Client: My target is NADH-quinone oxidoreductase subunit C 2, from Pseudomonadota: MTGERPVHLTAIIGSFGGAVENLGAAHGIYAFAVPPEQIVEFCRFLKEHPALEFDFLSDICGVDHYPETPRFETVYHLYSLKNKWRVRIKCRLGEPPHVPTVTGVWRTANWHEREAWDMYGIRFEGHPDLRRIYMWEGFEGFPQRKDFPLRGYKDKLNPFGAEGPPPTQPDLATNDIPQGGR
The starting design is a 94-residue minibinder: GSSKEFAQLVLETLERLRRGYMVDSAAIFNWIIEVFDQGDVESLKRIKRVVLRKIREVLREPKENGDKYKALYNYQLKVLDTVLKILEVVEREQ

The two are predicted to dock like this:
């Protein structure tokens, strides 16, 4: 493999034709920004294009850029086994943060999207079972948000938490069965 | 290192995960790719059997263990599920 791999990767991704921005590379890993309305189509293109084949999603991270606007971001970490390429896909979100689910593209997205929901309150539209993974039922607020108090909000289970109303949680359909590792 | 050494690192890290430690999922991923690149199908099969066994062990834990145990078990399941998915990807490419 020669030094032409990064150029070949960016040229192929450029052929997608959407509103995709090349953010450059850091440590050999290119990043691309895409608007939330194009995330599913772009992810499917990355997975299915025969020269790309990004067949593994290893992580979805939430980011809170407070006090910057747009405040929230999802970051998707992808790997192409065929090419030994890694890319990051970034999707900037406003408030309230929402973005379509990519669980239809990679099954690993299920638990990673639940993690971003639990920690940041980023709603993944169309997720089959979007519910908390770490915090208990009835926990109020999103603990990785920059305006979340150090001790959390005061309630029956957290008597030492901060006073005041918790952040408003987005509405969700929560009646789906969990997709555990089987 | 050899594929057997990489496989051993994976297995040791999965043991630490089950004991309640935070683990480096990216390291596990990279070690599995090294095992795959060396063509060590038997080690990949062994890792998958261990992952599936550990998933069953976590699922057998009582669901009402309290809030701190819920977070621990779900963290363990998230890591194990992610490892299972990369193993499935590499298997399809064999």
């Amino acid at each position: 493999m020669t030094g032409e791999r990064p150029v070949h990767l960016t040229a192929i991704i450029g052929s997608f034709g959407g509103a995709v921005e090349n953010l450059g590379a850091a440590h050999g890993i290119y990043a691309f920004a895409v608007p939330p309305e194009q995330i599913v189509e772009f992810c499917r293109f990355l997975k299915e294009h025969p020269a790309l084949e990004f067949d593994f999603l290893s992580d979805i991270c939430g980011v809170d850029h407070y006090p910057e606007t747009p405040r929230f971001e999802t970051v998707y970490h992808l790997y192409s086994l065929k090419n030994k390429w890694r890319v990051r896909i970034k999707c900037r979100l406003g408030e309230p943060p929402h973005v379509p689910t990519v669980t239809g593209v990679w099954r690993t997205a299920n638990w990673h999207e639940r993690e971003a929901w639990d920690m940041y309150g980023i709603r993944f539209e169309g997720h089959p079972d979007l519910r908390r993974i770490y915090m208990w039922e009835g926990f109020e607020g999103f603990p990785q948000r920059k305006d979340f108090p150090l001790r959390g909000y005061k309630d029956k289970l957290n008597p030492f938490g901060a006073e005041g109303p918790p952040p408003t949680q987005p509405d969700l359909a929560t009646n789906d069965i969990p997709q555990g590792g089987r | 290192g050899s594929s057997k050494e990489f496989a051993q690192l994976v297995l040791e890290t999965l043991e630490r995960l089950r004991r309640g430690y935070m683990v480096d999922s990216a390291a596990i991923f990279n070690w599995i790719i090294e095992v795959f690149d060396q063509g060590d199908v038997e080690s990949l099969k062994r890792i998958k059997r261990v992952v599936l066994r550990k998933i069953r062990e976590v699922l057998r834990e009582p669901k009402e263990n309290g809030d701190k145990y819920k977070a621990l078990y779900n963290y363990q399941l998230k890591v194990l599920d992610t490892v299972l998915k990369i193993l499935e990807v590499v298997e399809r490419e064999q």
Where do they meet?

Consultant: Binder helix 2 lies against target F56, Y79, L81, K84 and R86. Helix 4 runs from the target's I133 and Y134, past W111, H112, E115 and R107, to D55, F56 and L81. All structures and outcomes here are computed, not measured in an assay.

Client: Can you tell me whether L84→G/I86→G damages the interface?

Consultant: Yes, predicted binding suffers greatly. In helix 4, I86 rests on target F56, while L84 has no lasting target contact. The variant has no reliable placement. Glycines remove packing and can loosen a helix, but neither edit can be blamed alone.

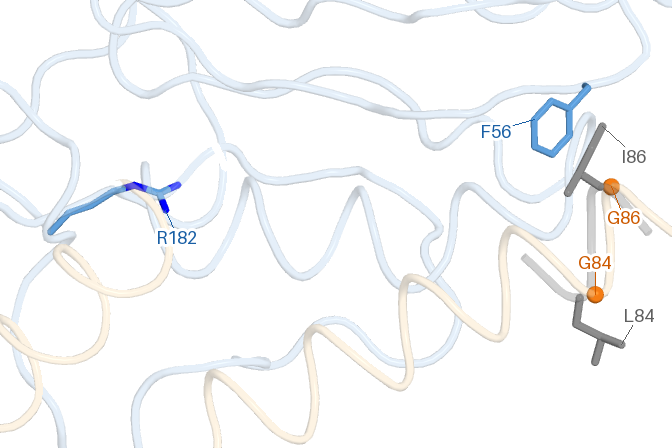
L84→G/I86→G with target F56 and R182, showing old side chains in gray, new ones in orange and target residues in blue. Only one of the repeated predictions is pictured each time, with dashes for its possible hydrogen bonds; some don't hold up in repeat predictions, and the text doesn't count them.

Client: Is A71→Y harmful or helpful?

Consultant: Harmful, by the prediction. Both side chains touch target Y134 from helix 4, but the binder shifts, perhaps to accommodate the larger ring.

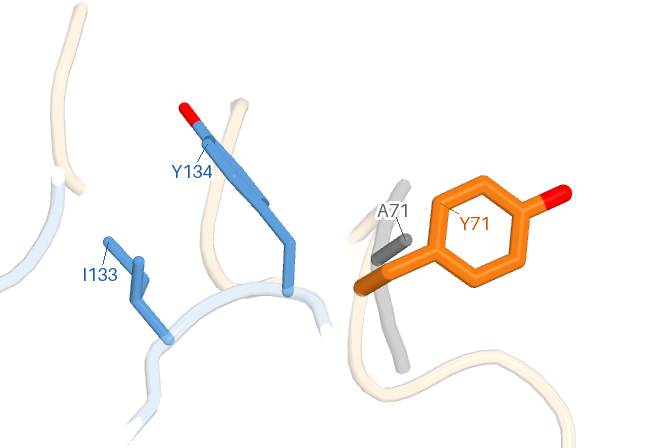
A71→Y with target I133 and Y134.

Client: Is binding enhanced by K70→E?

Consultant: No, it is predicted to fall sharply. K70, in helix 4, only grazes target M135, W136 and E137, yet the variant finds no convincing fit. Glutamate may be repelled by E137.

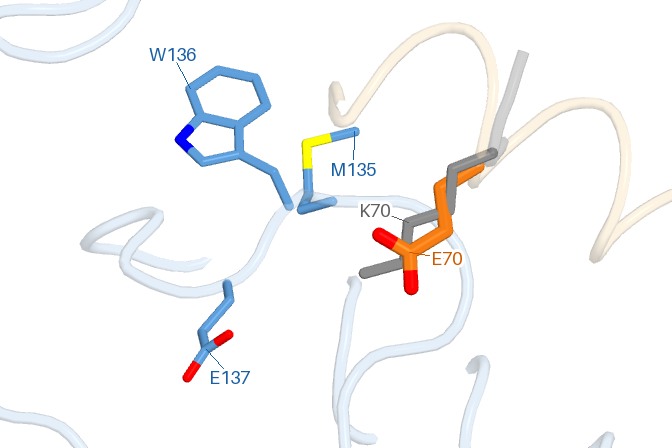
K70→E, overlaid on the earlier pose, with target M135, W136 and E137.

Client: Does F29→D damage the interface?

Consultant: Yes, modelled binding suffers badly. F29 in helix 2 nestles against target F56 and Y79, and with aspartate the binder's position becomes uncertain. A small, charged group probably suits that aromatic patch poorly.

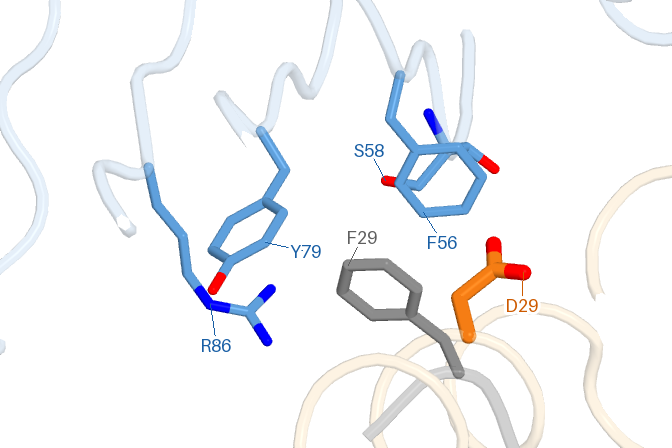
F29→D with target F56, S58, Y79 and R86.

Client: Is F29→I/N30→Y harmful or helpful?

Consultant: Very harmful, as computed, with no dependable docking. Isoleucine stays hydrophobic but lacks F29's ring, and tyrosine replaces the asparagine that hydrogen-bonds to target R86. Either change could be responsible.

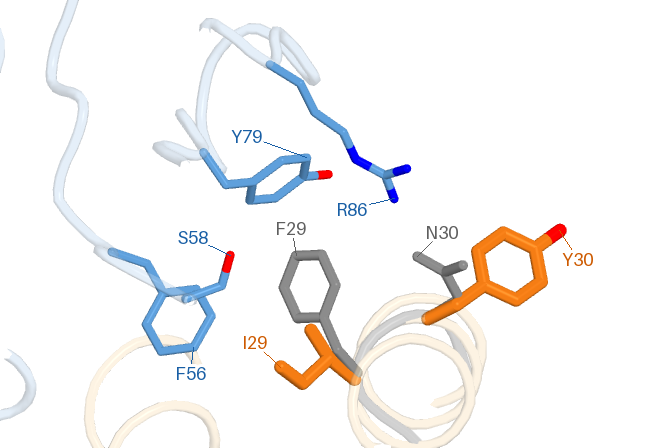
F29→I/N30→Y, overlaid on the earlier pose, with target F56, S58, Y79 and R86.

Client: Does Y75→F/V89→R enhance binding?

Consultant: No, expected binding is greatly diminished, and no clear arrangement emerges. In helix 4, Y75 leans on target Y134, and V89 on D55, F56 and L81. Arginine may crowd that largely hydrophobic spot, though losing Y75's hydroxyl could also matter.

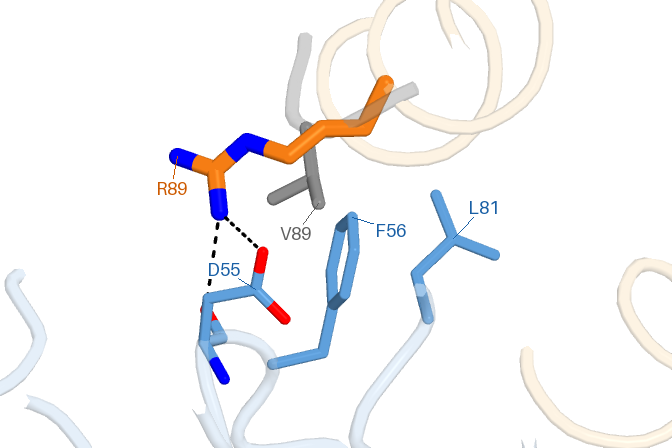
V89→R with target D55, F56 and L81.

Client: Would K78→W damage the interface?

Consultant: Yes, severely, in the prediction. From the middle of helix 4, K78 lies along target W111, forms a salt bridge with E115 and hydrogen-bonds to Y134. Tryptophan adds bulk and removes the charge, which may explain why the variant cannot be placed reliably.

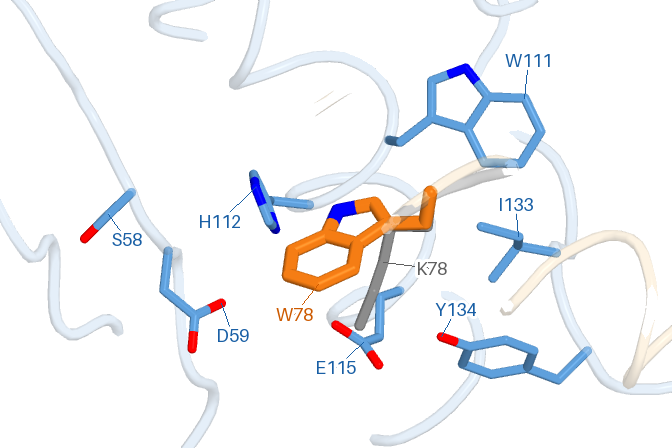
K78→W, overlaid on the earlier pose, with target W111, H112, E115 and Y134.

Client: Is E93→F harmful or helpful?

Consultant: Strongly harmful, as modelled. E93, at the end of helix 4, touches target L81 near the similarly charged D55. Phenylalanine would remove that repulsion, yet no trustworthy fit results. The contacts don't explain this.

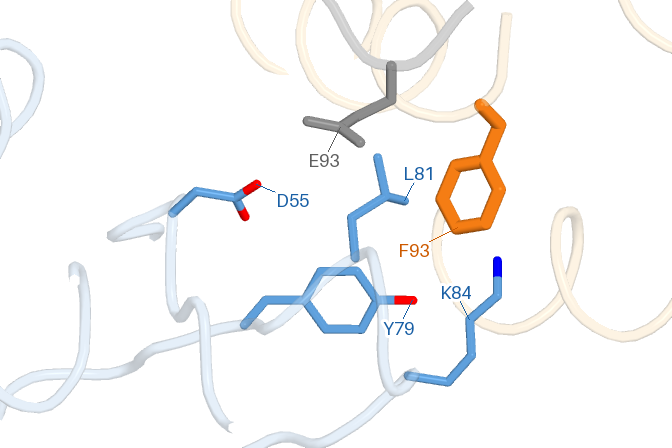
E93→F, overlaid on the earlier pose, with target D55, Y79, L81 and K84.

Client: Is binding enhanced by I55→T/L84→A?

Consultant: No, predicted binding drops steeply, leaving the placement unresolved. Neither I55 in helix 3 nor L84 in helix 4 consistently meets the target. Smaller side chains might weaken the binder's own packing.

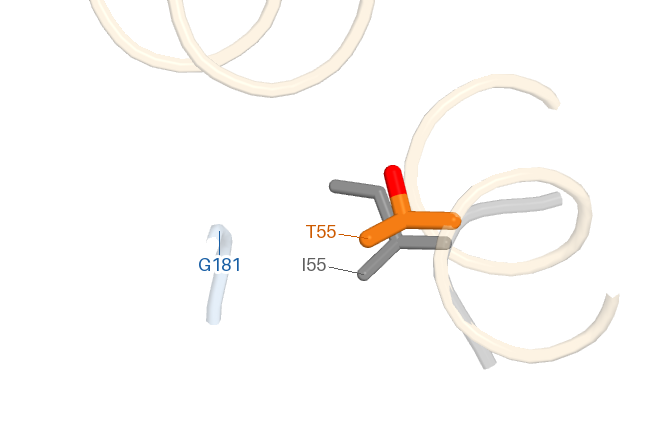
I55→T, overlaid on the earlier pose, with target G181.

Client: Can you tell me whether K78→N damages the interface?

Consultant: Yes, computed binding suffers heavily, with no settled pose. Asparagine is short and neutral. Since tryptophan also fails, the likely common loss is lysine's charged reach toward target E115.

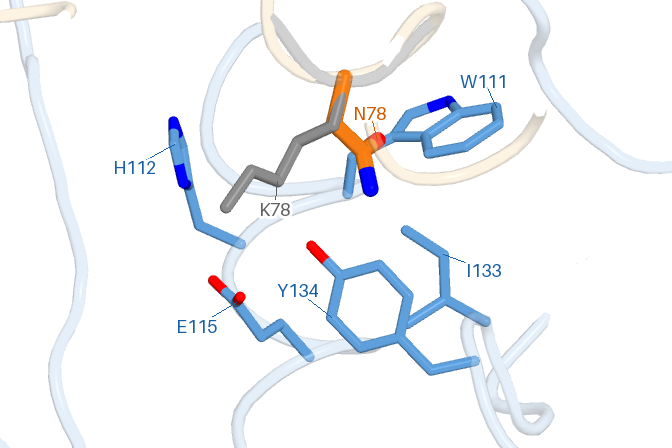
K78→N, overlaid on the earlier pose, with target W111, E115 and Y134.

Client: Is A71→S harmful or helpful?

Consultant: Harmful, the prediction says. Serine keeps the contact with target Y134 and adds a hydrogen bond to its backbone, but the binder moves. Like tyrosine, it may fit less comfortably than alanine. An extra hydrogen bond guarantees no gain.

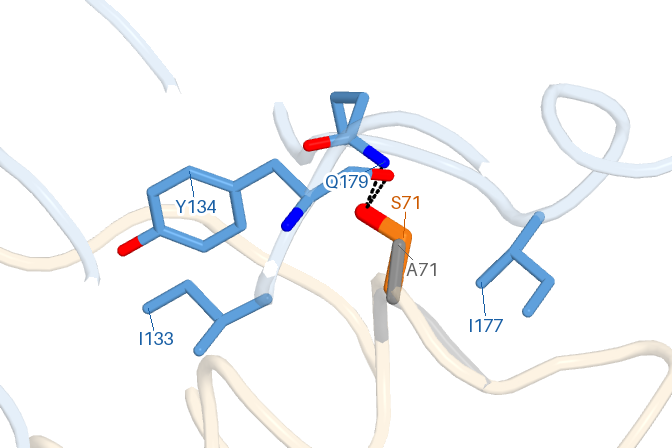
A71→S, with the old binder overlaid on the new pose, beside target I133 and Y134.

Client: Does F29→R/V89→I enhance binding?

Consultant: No, modelled binding is much diminished, and the docking is uncertain. Both original residues touch target F56. Arginine brings charge to the aromatic patch and isoleucine adds bulk, but their effects can't be separated.

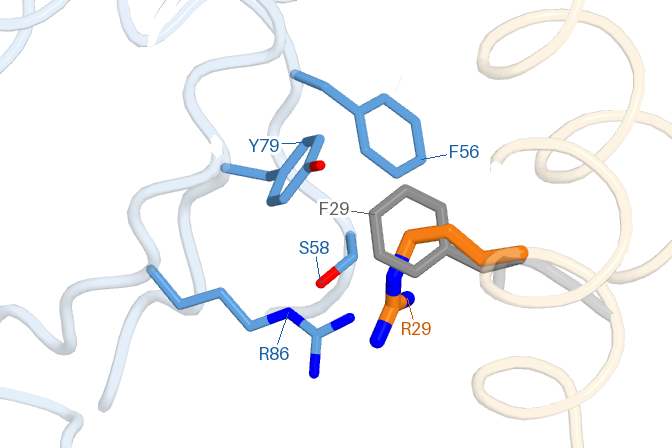
F29→R, overlaid on the earlier pose, with target F56, S58, Y79 and R86.

Client: Does E88→A damage the interface?

Consultant: Yes, binding is expected to suffer greatly, with no credible placement. E88 in helix 4 has no steady target partner here, so the cause is unclear, though attraction to target R107 may contribute. The start remains the best design so far.

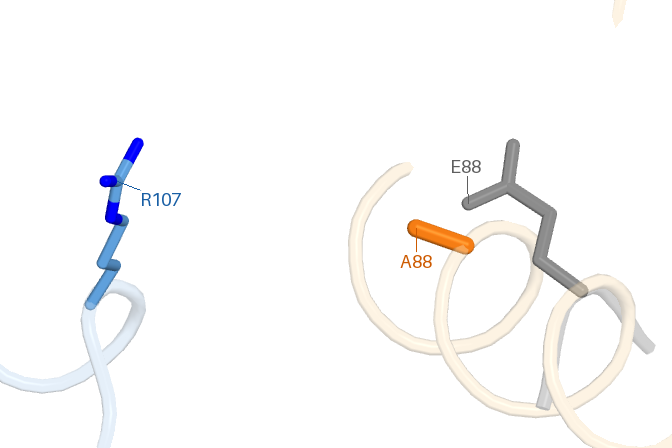
E88→A with target R107.

Client: Is I86→L harmful or helpful?

Consultant: Very helpful, as predicted. Leucine still rests on target F56, but the binder resettles: F29 trades target Y79 for S58, T82 also reaches S58, and K70 meets I133. Leucine branches farther from the backbone and favors helices, which may seat helix 4 better. This becomes the best design so far.

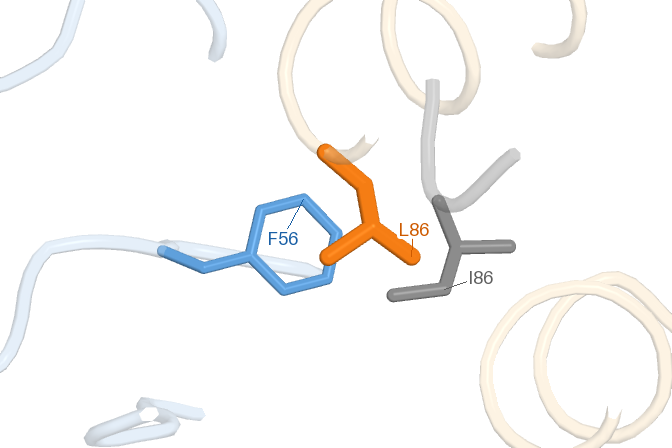
I86→L with target F56.

Client: On that design, is binding enhanced by K78→Y?

Consultant: No, computed binding falls far, and no firm pose remains. K78 here touches target W111 and H112 while bonding to E115 and Y134. Tyrosine, like the other replacements, cannot form the salt bridge, which probably matters. Lysine stays.

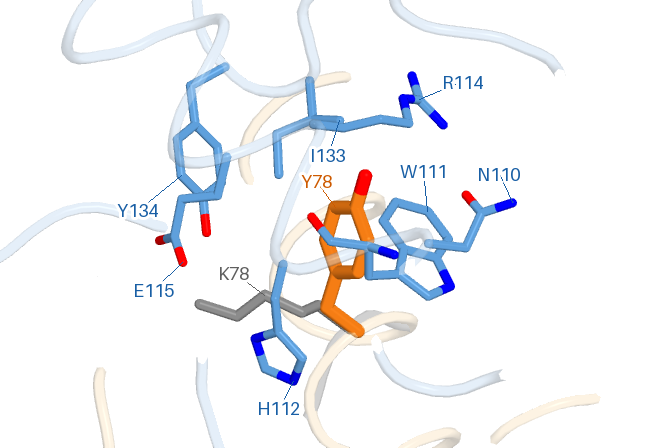
K78→Y, overlaid on the earlier pose, with target W111, H112, E115 and Y134.

Client: Would E93→H damage the interface?

Consultant: No, it is predicted to benefit binding. Glutamate sits near the target's acidic E53 and D55. Histidine hydrogen-bonds to D55, keeps L81 and adds K82, although the binder shifts and E88 loses a salt bridge it has with target R107 in the I86→L design. Given phenylalanine's result on the starting design, polar bonding may matter beyond removing charge. The edit is kept.

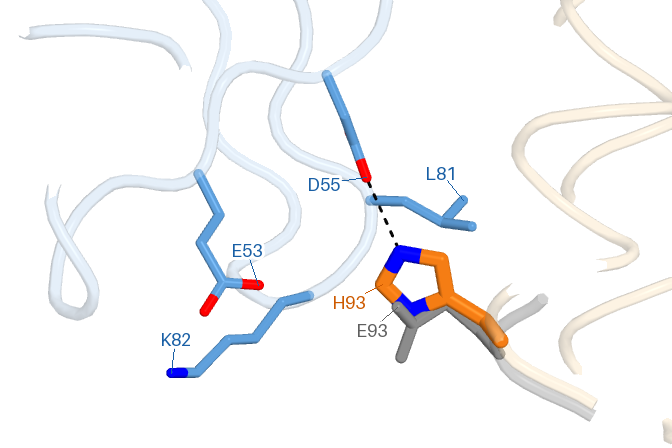
E93→H with target E53, D55, L81 and K82.

Client: Is adding P62→R/K85→A harmful or helpful?

Consultant: Helpful, as modelled, and both are kept. P62 in helix 3 has no stable target contact, and arginine only brushes W111. K85 in helix 4 presses against target T108 and the likewise positive R107, whereas alanine scarcely reaches them. The pose adjusts, and binder D81 and E88 gain salt bridges with R107. Relieved repulsion is plausible, but neither edit appears alone.

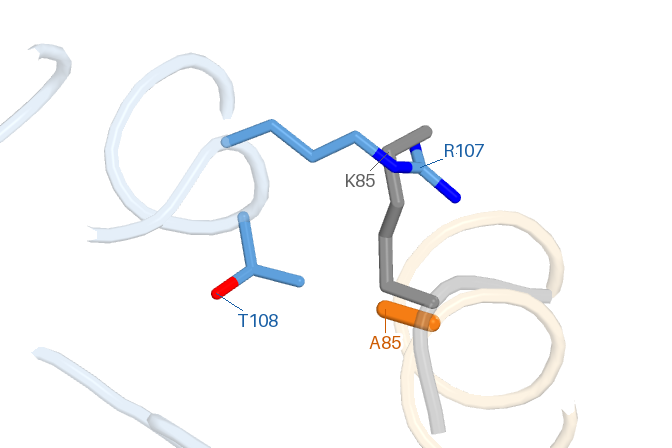
K85→A with target R107 and T108.

Client: Which design is best overall?

Consultant: The one carrying P62→R/K85→A/I86→L/E93→H, predicted to be far better than the start, with a confidently modelled interface: GSSKEFAQLVLETLERLRRGYMVDSAAIFNWIIEVFDQGDVESLKRIKRVVLRKIREVLRERKENGDKYKALYNYQLKVLDTVLALLEVVERHQ

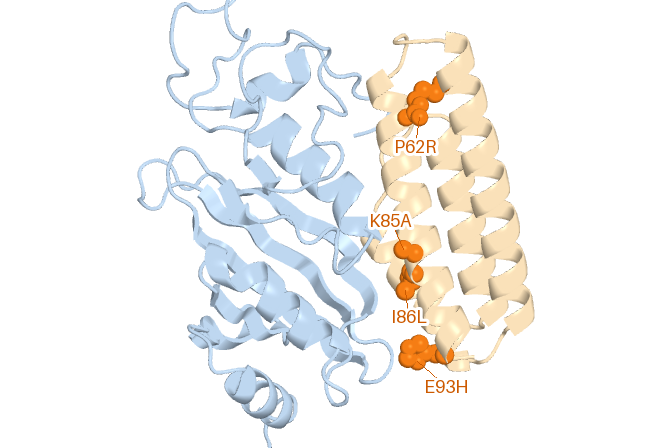
The final complex, with the target pale blue, the binder pale orange and side chains that differ from the start as orange spheres.

Client: What does this target want from a binder?

Consultant: The predictions favor hydrophobic cover for target F56, Y79 and L81, supplied by binder F29, I33, F36, V89, V90 and leucine rather than isoleucine at 86. They favor lysine at 78, reaching past target W111 to E115, and alanine at 71 against Y134. Binder N74 and Y75 also hold that loop, while N30 and D37 pair with target R86 and K84.

Around those contacts, they favor matched polarity: histidine at 93 for target D55, and acidic D81 and E88 facing R107, apparently without a positive neighbor at 85. They discourage acids at 29 or 70, neutral replacements at 78 and phenylalanine at 93. Variants that shrink L84 along with I55 or I86 also fare badly, so hydrophobic residues outside the interface deserve caution too.